A binder for this site on glucose-inhibited division protein B, from Gammaproteobacteria, had to reconcile two kinds of chemistry. Aromatic rings on the target's strands offered a surface for nonpolar packing, while the lysine and arginine side chains around them carried positive charges that are costly to bury unpaired.

Target sequence: MKPLLAAALCTLLLTACGTNSGVVTLETLVDMQNEYHGERVATRGVVRTFEKPRHYWIEDDKLNRVALQPEDQLPALVGRTVRVVGTFSYTPSTGRIITIEQMELEL

Starting minibinder, 77 residues: NNEEEILEMFEQLKEIMKDPDGFSEKFIKEYMKSLAKEVKDSEKFRKIFIDFLKEFLKETDSEVIKKFIEELIQELQ

Backbone model:
Amino acid sequence: MKPLLAAALCTLLLTACGTNSGVVTLETLVDMQNEYHGERVATRGVVRTFEKPRHYWIEDDKLNRVALQPEDQLPALVGRTVRVVGTFSYTPSTGRIITIEQMELEL
Amino acid sequence: NNEEEILEMFEQLKEIMKDPDGFSEKFIKEYMKSLAKEVKDSEKFRKIFIDFLKEFLKETDSEVIKKFIEELIQELQ
């Protein structure tokens, strides 16, 4: 009986810690790109593309933009809003990139 | 079909020029190289592209992009 109560308490603390800290806006990623460099982030945006050369990114309504890689699953998602989890990076040369770990369509 | 793609690429270049910080230096270079290949055999489109490149020189603060554009204009002329 006592171990089950302690396990439940620890689970609740982990859930609370994870619910808000992992989701950031595209605006925040752009404004704080150096601070988020190398960090695992969760964010959302509308998938956009150019065809030549092929380039995929997500953007918000203020045109804050972050490129997405790899591109394999992105053609079917153009024009749709996605939630994405991955490692954020920034350099002046390569720009803002999320390397995708998880992605889902947001209805 | 090729002409429609070139015109679409010019429209997309306009979007890039309005927010060059929204795109990496690497991507901008790759984009301009790709467009240069598409227009190289058309005097009409080369002239249009050179005009865009001269405008981009005014819009960018990147010395990397400025040097690249200057070299590209020389090659297109």

The binder faced the site with its first two helices and the loop between them. Each candidate carried one or more swaps in the binder and was compared with the parent, the best design up to that point. All structures and effects reported here were computed, and none was measured.

## Candidate 1

F27L, E30L and E38R changed helix 2, where F27 had packed on target F50, P53 and H55, E30 had grazed P53, and E38 had formed a salt bridge with K52. The set was predicted to be strongly unfavorable for binding. Both leucines packed on P53, but L27 missed F50, and R38 put a positive charge beside K52. Lost aromatic packing and charge repulsion were both plausible causes.

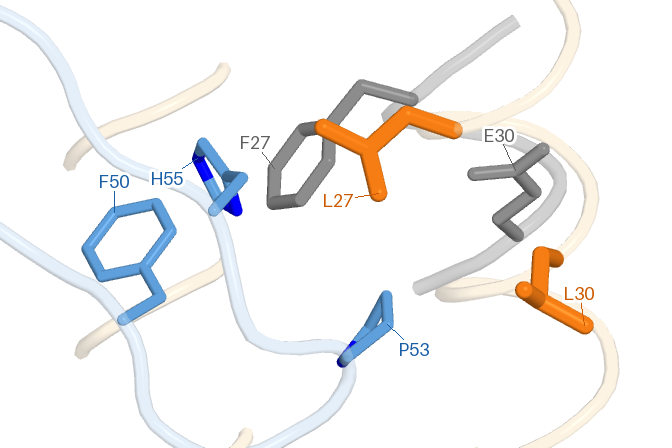
F27L and E30L near target F50, P53 and H55, with old side chains in gray, new ones in orange and target residues in blue. In every panel, a dashed line is a polar contact in that particular model; the text goes by what most predictions agree on, which may be fewer bonds.

## Candidate 2

Y31F removed the hydroxyl from a helix 2 ring that lay against target K52 and P53. It rendered the binder more potent in the prediction and was carried forward. F31 kept the P53 contact but left K52. The hydroxyl had made no hydrogen bond to the target, so a purely nonpolar ring may have been easier to bury.

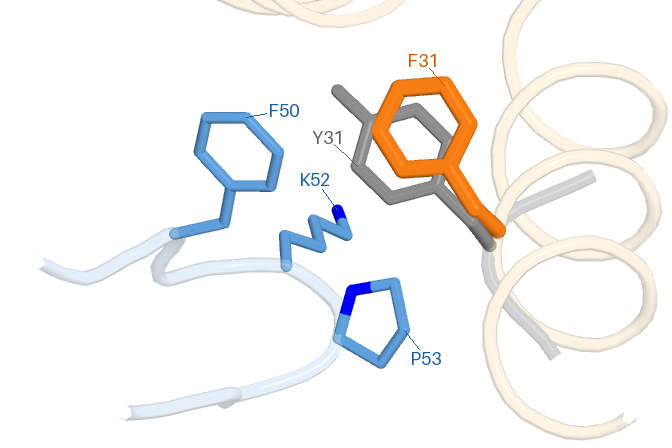
Y31F with target F50, K52 and P53.

## Candidate 3

I16M replaced a helix 1 contact with target F50, and F23I replaced a loop ring that rested on F50, H55, W57 and R65. Predicted affinity stood far below that of the parent. M16 still reached F50, whereas I23 only brushed F50, T94 and G95. The missing ring was the likelier cause, although neither swap was tested alone.

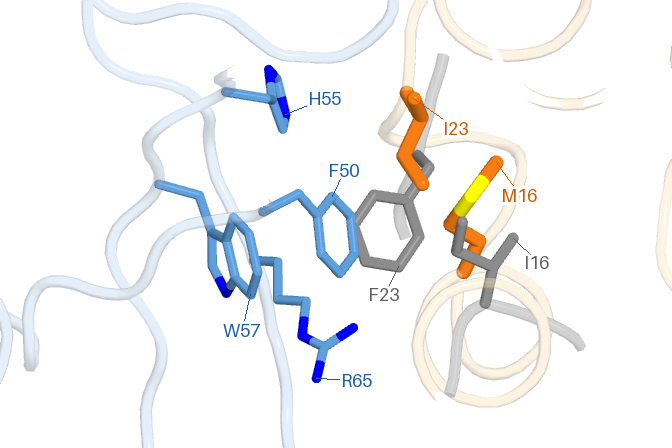
F23I and I16M with target F50, H55, W57 and R65.

## Candidate 4

K26R altered a helix 2 residue whose backbone hydrogen-bonded to that of target S93. The swap was computed to be essentially neutral for binding and was not retained. R26 made the same bond, as expected when a side chain keeps its charge and the contact runs through the main chain.

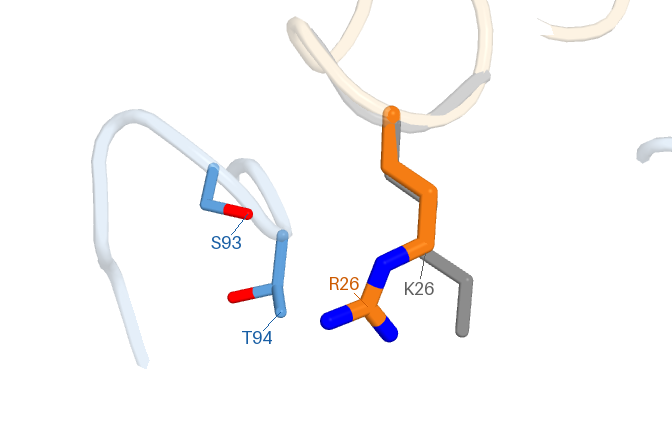
K26R with target S93 and T94.

## Candidate 5

E15I, M17I and E25F were combined. In helix 1, E15 had paired with target R48 and R65 and packed on F50, near the like charge of E59, while M17 had no lasting contact. In helix 2, E25 had packed on target P92 and S93 and hydrogen-bonded to both through the backbone.

The swaps left the modelled binder less potent. I15 packed on F50 and R65 without the salt bridges, I17 stayed off the target, and F25 kept only the S93 bond. Neighboring binder residue K26 also lost its S93 bond, suggesting a poorer fit along that target loop.

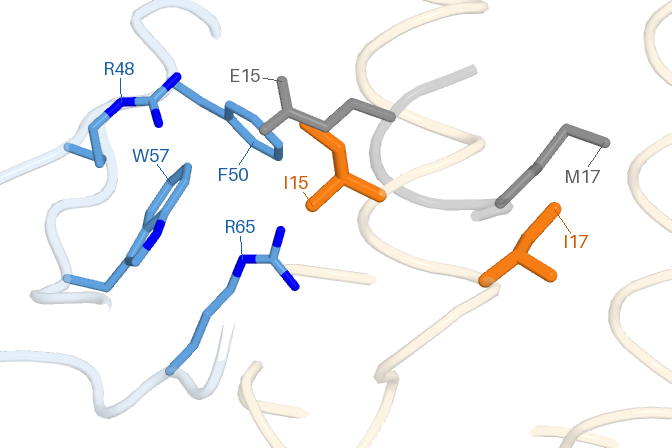
E15I and M17I with target R48, F50, W57 and R65.

## Candidate 6

E5P removed the salt bridge from the start of helix 1 to target K52. Computed affinity fell below the parent's. P5 made no steady contact, and binder D19 lost its pairing with target R65. The missing charge probably mattered, though proline may also have disturbed the helix.

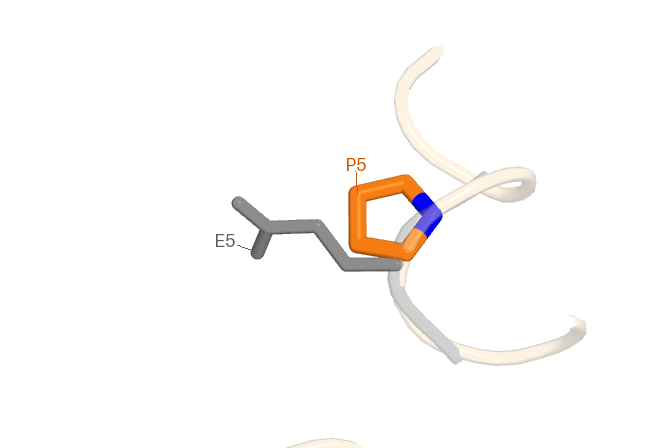
E5P, with the old binder laid onto the new pose and no target residue close enough to be drawn.

## Candidate 7

S24I and S34D replaced two serines, one in the loop against target T94 and one in helix 2 at the edge of K52 and P53. The pair was predicted to be highly unfavorable for binding. No reliable pose emerged, so the contacts could not explain the loss.

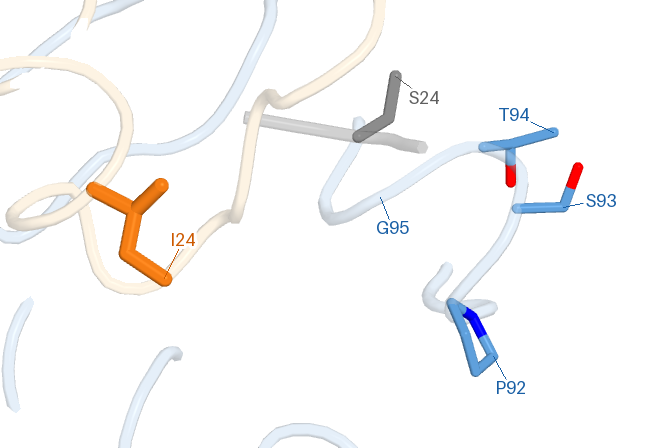
S24I near target P92, S93, T94 and G95, with the variant laid onto the earlier design's pose.

## Candidate 8

E15I and E25F recurred without M17I, again replacing the partner of target R48 and R65 and the residue against P92 and S93. They made the binder much less potent in the model. I15 packed only on F50, and F25 kept only its backbone bond to S93. The milder loss in candidate 5 suggested some compensation by M17I, which the contacts did not explain.

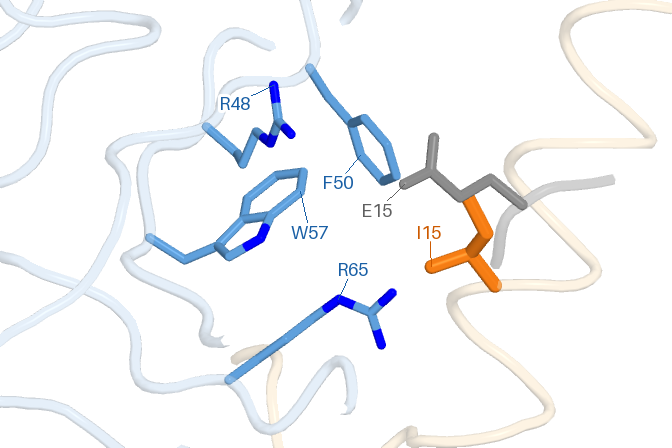
E15I with target R48, F50, W57 and R65.

## Candidate 9

E38H replaced the helix 2 carboxylate paired with target K52. Predicted affinity dropped far below that of the parent. H38 found no steady partner, and binder E15 lost its salt bridge to target R48. Histidine is mostly uncharged at neutral pH, so this result, like that with arginine, suggested a need for an acid here.

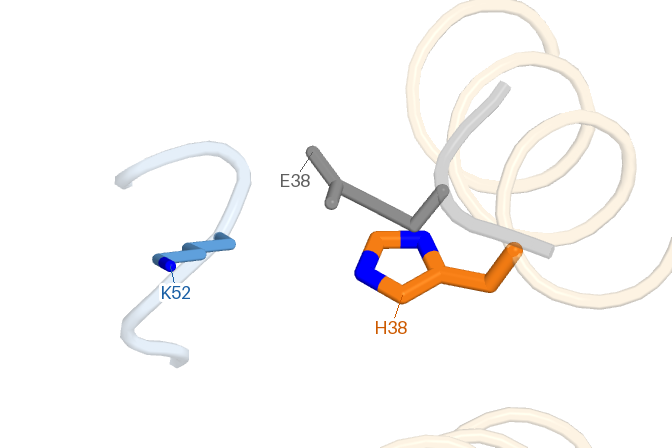
E38H with target K52.

## Candidate 10

I16T put a smaller, polar side chain where isoleucine had packed on target F50. It was computed to be strongly unfavorable for binding. T16 scarcely reached the ring, and adjacent E15 lost its contacts with target F50 and R48. Threonine probably supported this end of helix 1 less well.

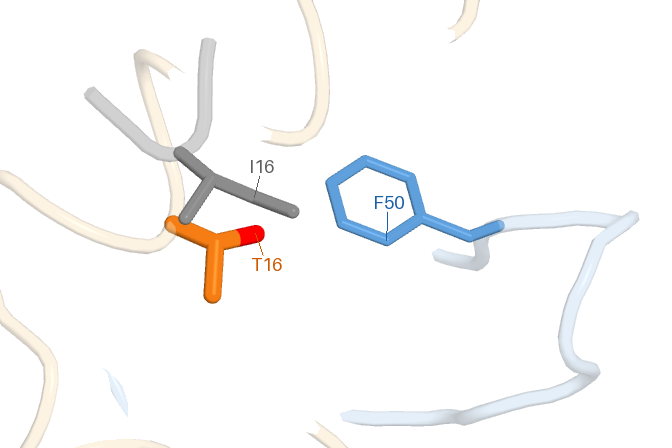
I16T with target F50.

## Candidate 11

E25F was tested alone, at the position that packed on and hydrogen-bonded to target P92 and S93. It rendered the binder far less potent in the prediction. No pose could be assigned with confidence, but the swap evidently sufficed for a large loss, perhaps because the bulky ring fitted poorly against the target loop.

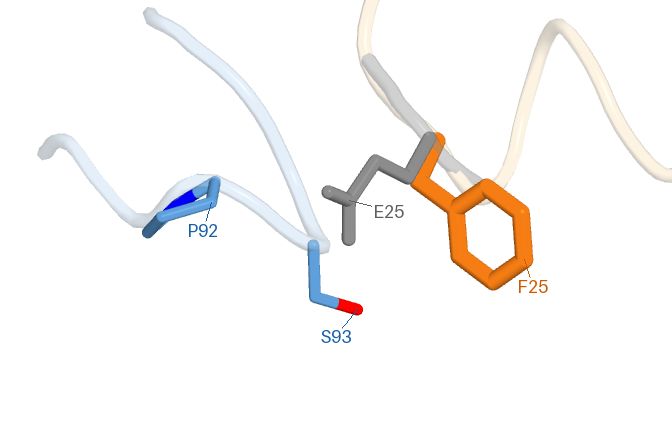
E25F near target P92 and S93, with the variant laid onto the earlier design's pose.

## Candidate 12

E8K reversed a helix 1 charge with no stable target contact, while E25F again replaced the residue against target P92 and S93. Modelled affinity stood far below the parent's. K8 remained off the target, and F25 held S93 but lost P92. Given candidate 11, E25F could have accounted for the result.

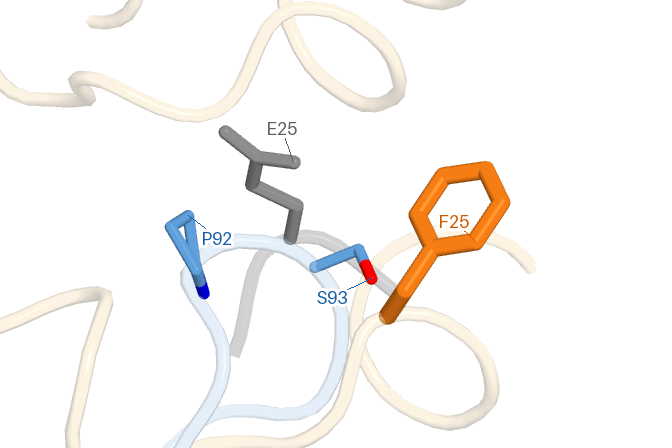
E25F with target P92 and S93.

## Candidate 13

E5Q and E30A removed two acids, the first paired with target K52 and the second just touching P53. Together they were predicted to be very unfavorable for binding. Q5 only grazed K52, while A30 stayed marginally in contact with P53. As with E5P, the lost salt bridge was a likely factor, though E30A may have contributed.

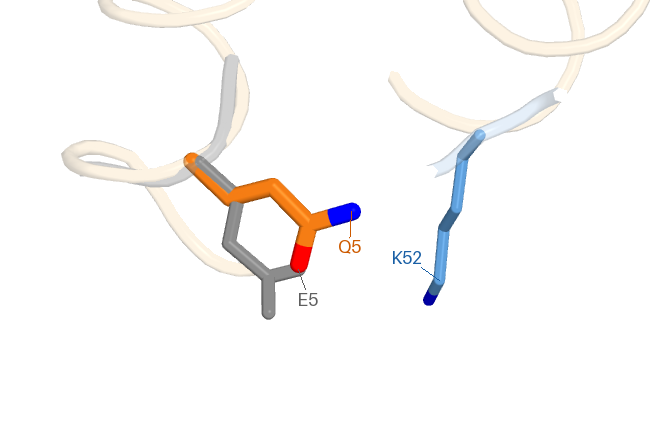
E5Q with target K52, the old binder laid onto the new pose.

## Candidate 14

E5H and F27K replaced a partner of target K52 and the ring on F50, P53 and H55. The resulting binder was computed to be much less potent. It had no dependable pose, leaving only a chemical inference: a charge pair had been removed, and a charged side chain placed at a largely nonpolar contact.

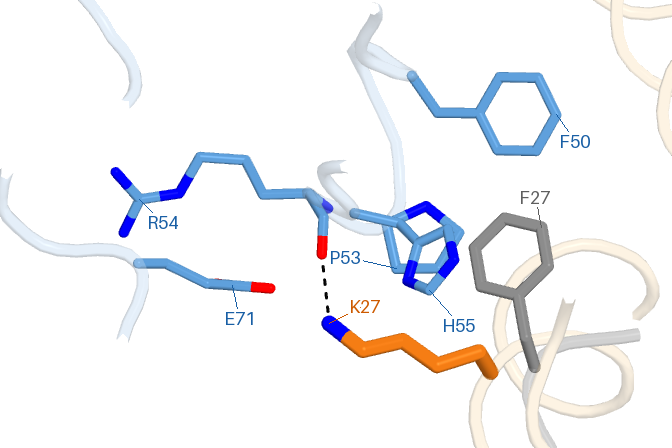
F27K with target F50, P53, R54, H55 and E71.

## Candidate 15

Q12H, F27Y and E38D were made together. Q12 in helix 1 had packed on target F50, F27 on F50, P53 and H55, and E38 had paired with K52. Predicted affinity rose above the parent's, and all three swaps were carried forward.

H12 packed on both F50 and W57, and D38 preserved the salt bridge. Y27 left F50 but stayed on P53 and H55, adding a hydrogen bond to the P53 backbone. Binder M9 gained contact with F50 as E15 and I16 lost theirs. Keeping the ring and the acid while adding contacts plausibly helped, but no single swap could be credited.

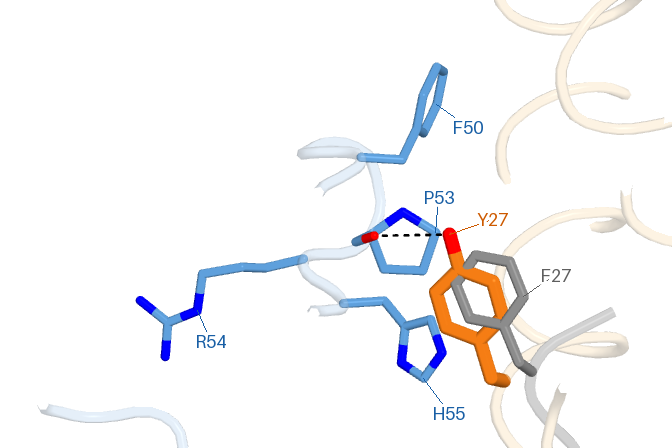
F27Y with target F50, P53, R54 and H55.

## Candidate 16

E5K, E15L and D19T removed acids that paired, respectively, with target K52, with R48 and R65, and with R96. The combination was modelled as unfavorable for binding. K5 made no steady contact, L15 packed on R65, and loop residue T19 packed on L63 and hydrogen-bonded to R65. These contacts apparently did not offset the lost salt bridges and the loss of binder D21's hydrogen bonds to target Q33 and Y90.

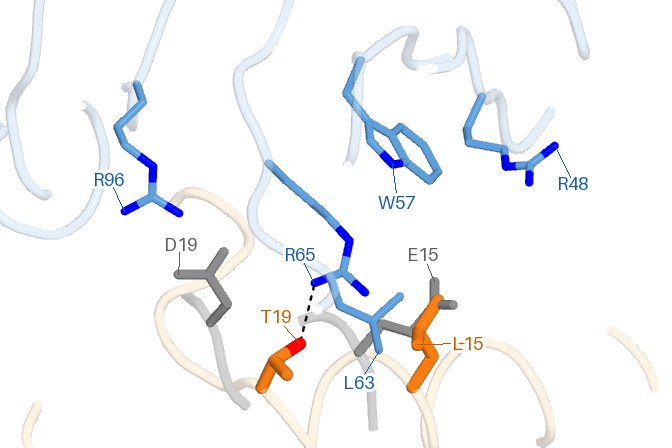
E15L and D19T with target R48, W57, L63, R65 and R96.

## Candidate 17

E15M replaced the partner of target R48 and R65, and G22A added a methyl group to a loop position lightly touching H55, R65, A67 and R96. The pair rendered the binder more potent in the prediction, and both swaps were kept.

M15 gave up the salt bridges and packed on W57 and R65, while A22 kept glycine's light contacts. Flexible methionine may have reached the tryptophan where isoleucine and leucine had not, or alanine may have stiffened the loop. The two effects were not separated.

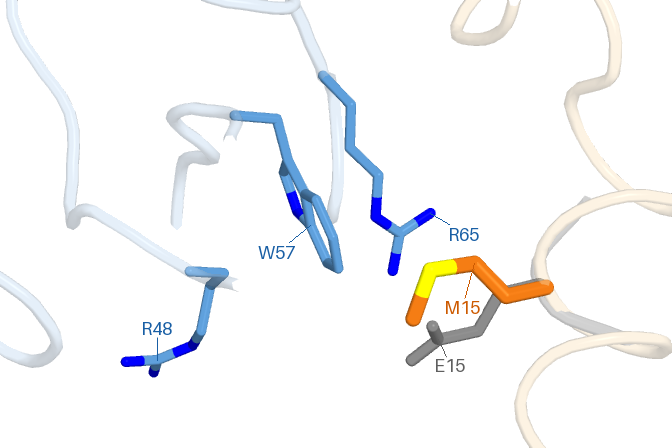
E15M with target R48, W57 and R65.

## Candidate 18

M9E, H12F and F23N changed residues that packed, respectively, on target F50 and K52, on F50 and W57, and on H55. Computed affinity stood far below that of the parent. The binder adopted a different pose, with E9 paired to R65 and neither F12 nor N23 in steady contact. Polar replacements at positions 9 and 23 may have undermined the original packing.

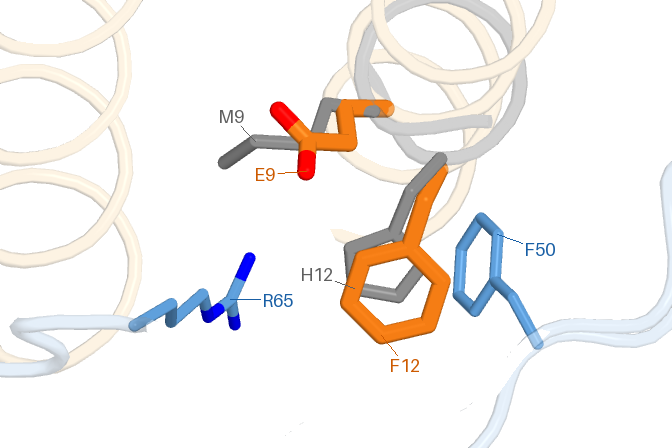
M9E and H12F with target F50 and R65, the old binder laid onto the new pose.

## Final design

Candidate 17 was the best overall, carrying Q12H, E15M, G22A, F27Y, Y31F and E38D. Its interface was modelled with confidence, and its predicted binding was far better than that of the starting design.

Final sequence: NNEEEILEMFEHLKMIMKDPDAFSEKYIKEFMKSLAKDVKDSEKFRKIFIDFLKEFLKETDSEVIKKFIEELIQELQ

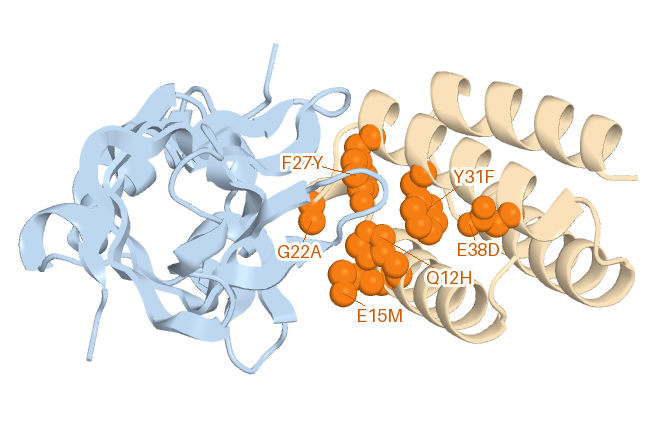
The final complex, with the target in pale blue, the binder in pale orange and side chains that differ from the start as orange spheres.

The predictions favored acids at binder positions 5 and 38, both paired with target K52. Over the target's F50, P53, H55 and W57, they favored methionines at 9 and 15, histidine at 12, phenylalanines at 23 and 31, and tyrosine at 27, although several of these were tested only in combination. In and beside the binder's loop, D19 paired with target R96, D21 hydrogen-bonded to Q33, Y90 and the R96 backbone, S24 packed on T94, and E25 met S93.

Position 26 tolerated either lysine or arginine, and the salt bridges at 15 appeared dispensable. The predictions argued against neutral or basic residues at 5 and 38, loss of the rings at 23 and 27, threonine at 16 and phenylalanine at 25.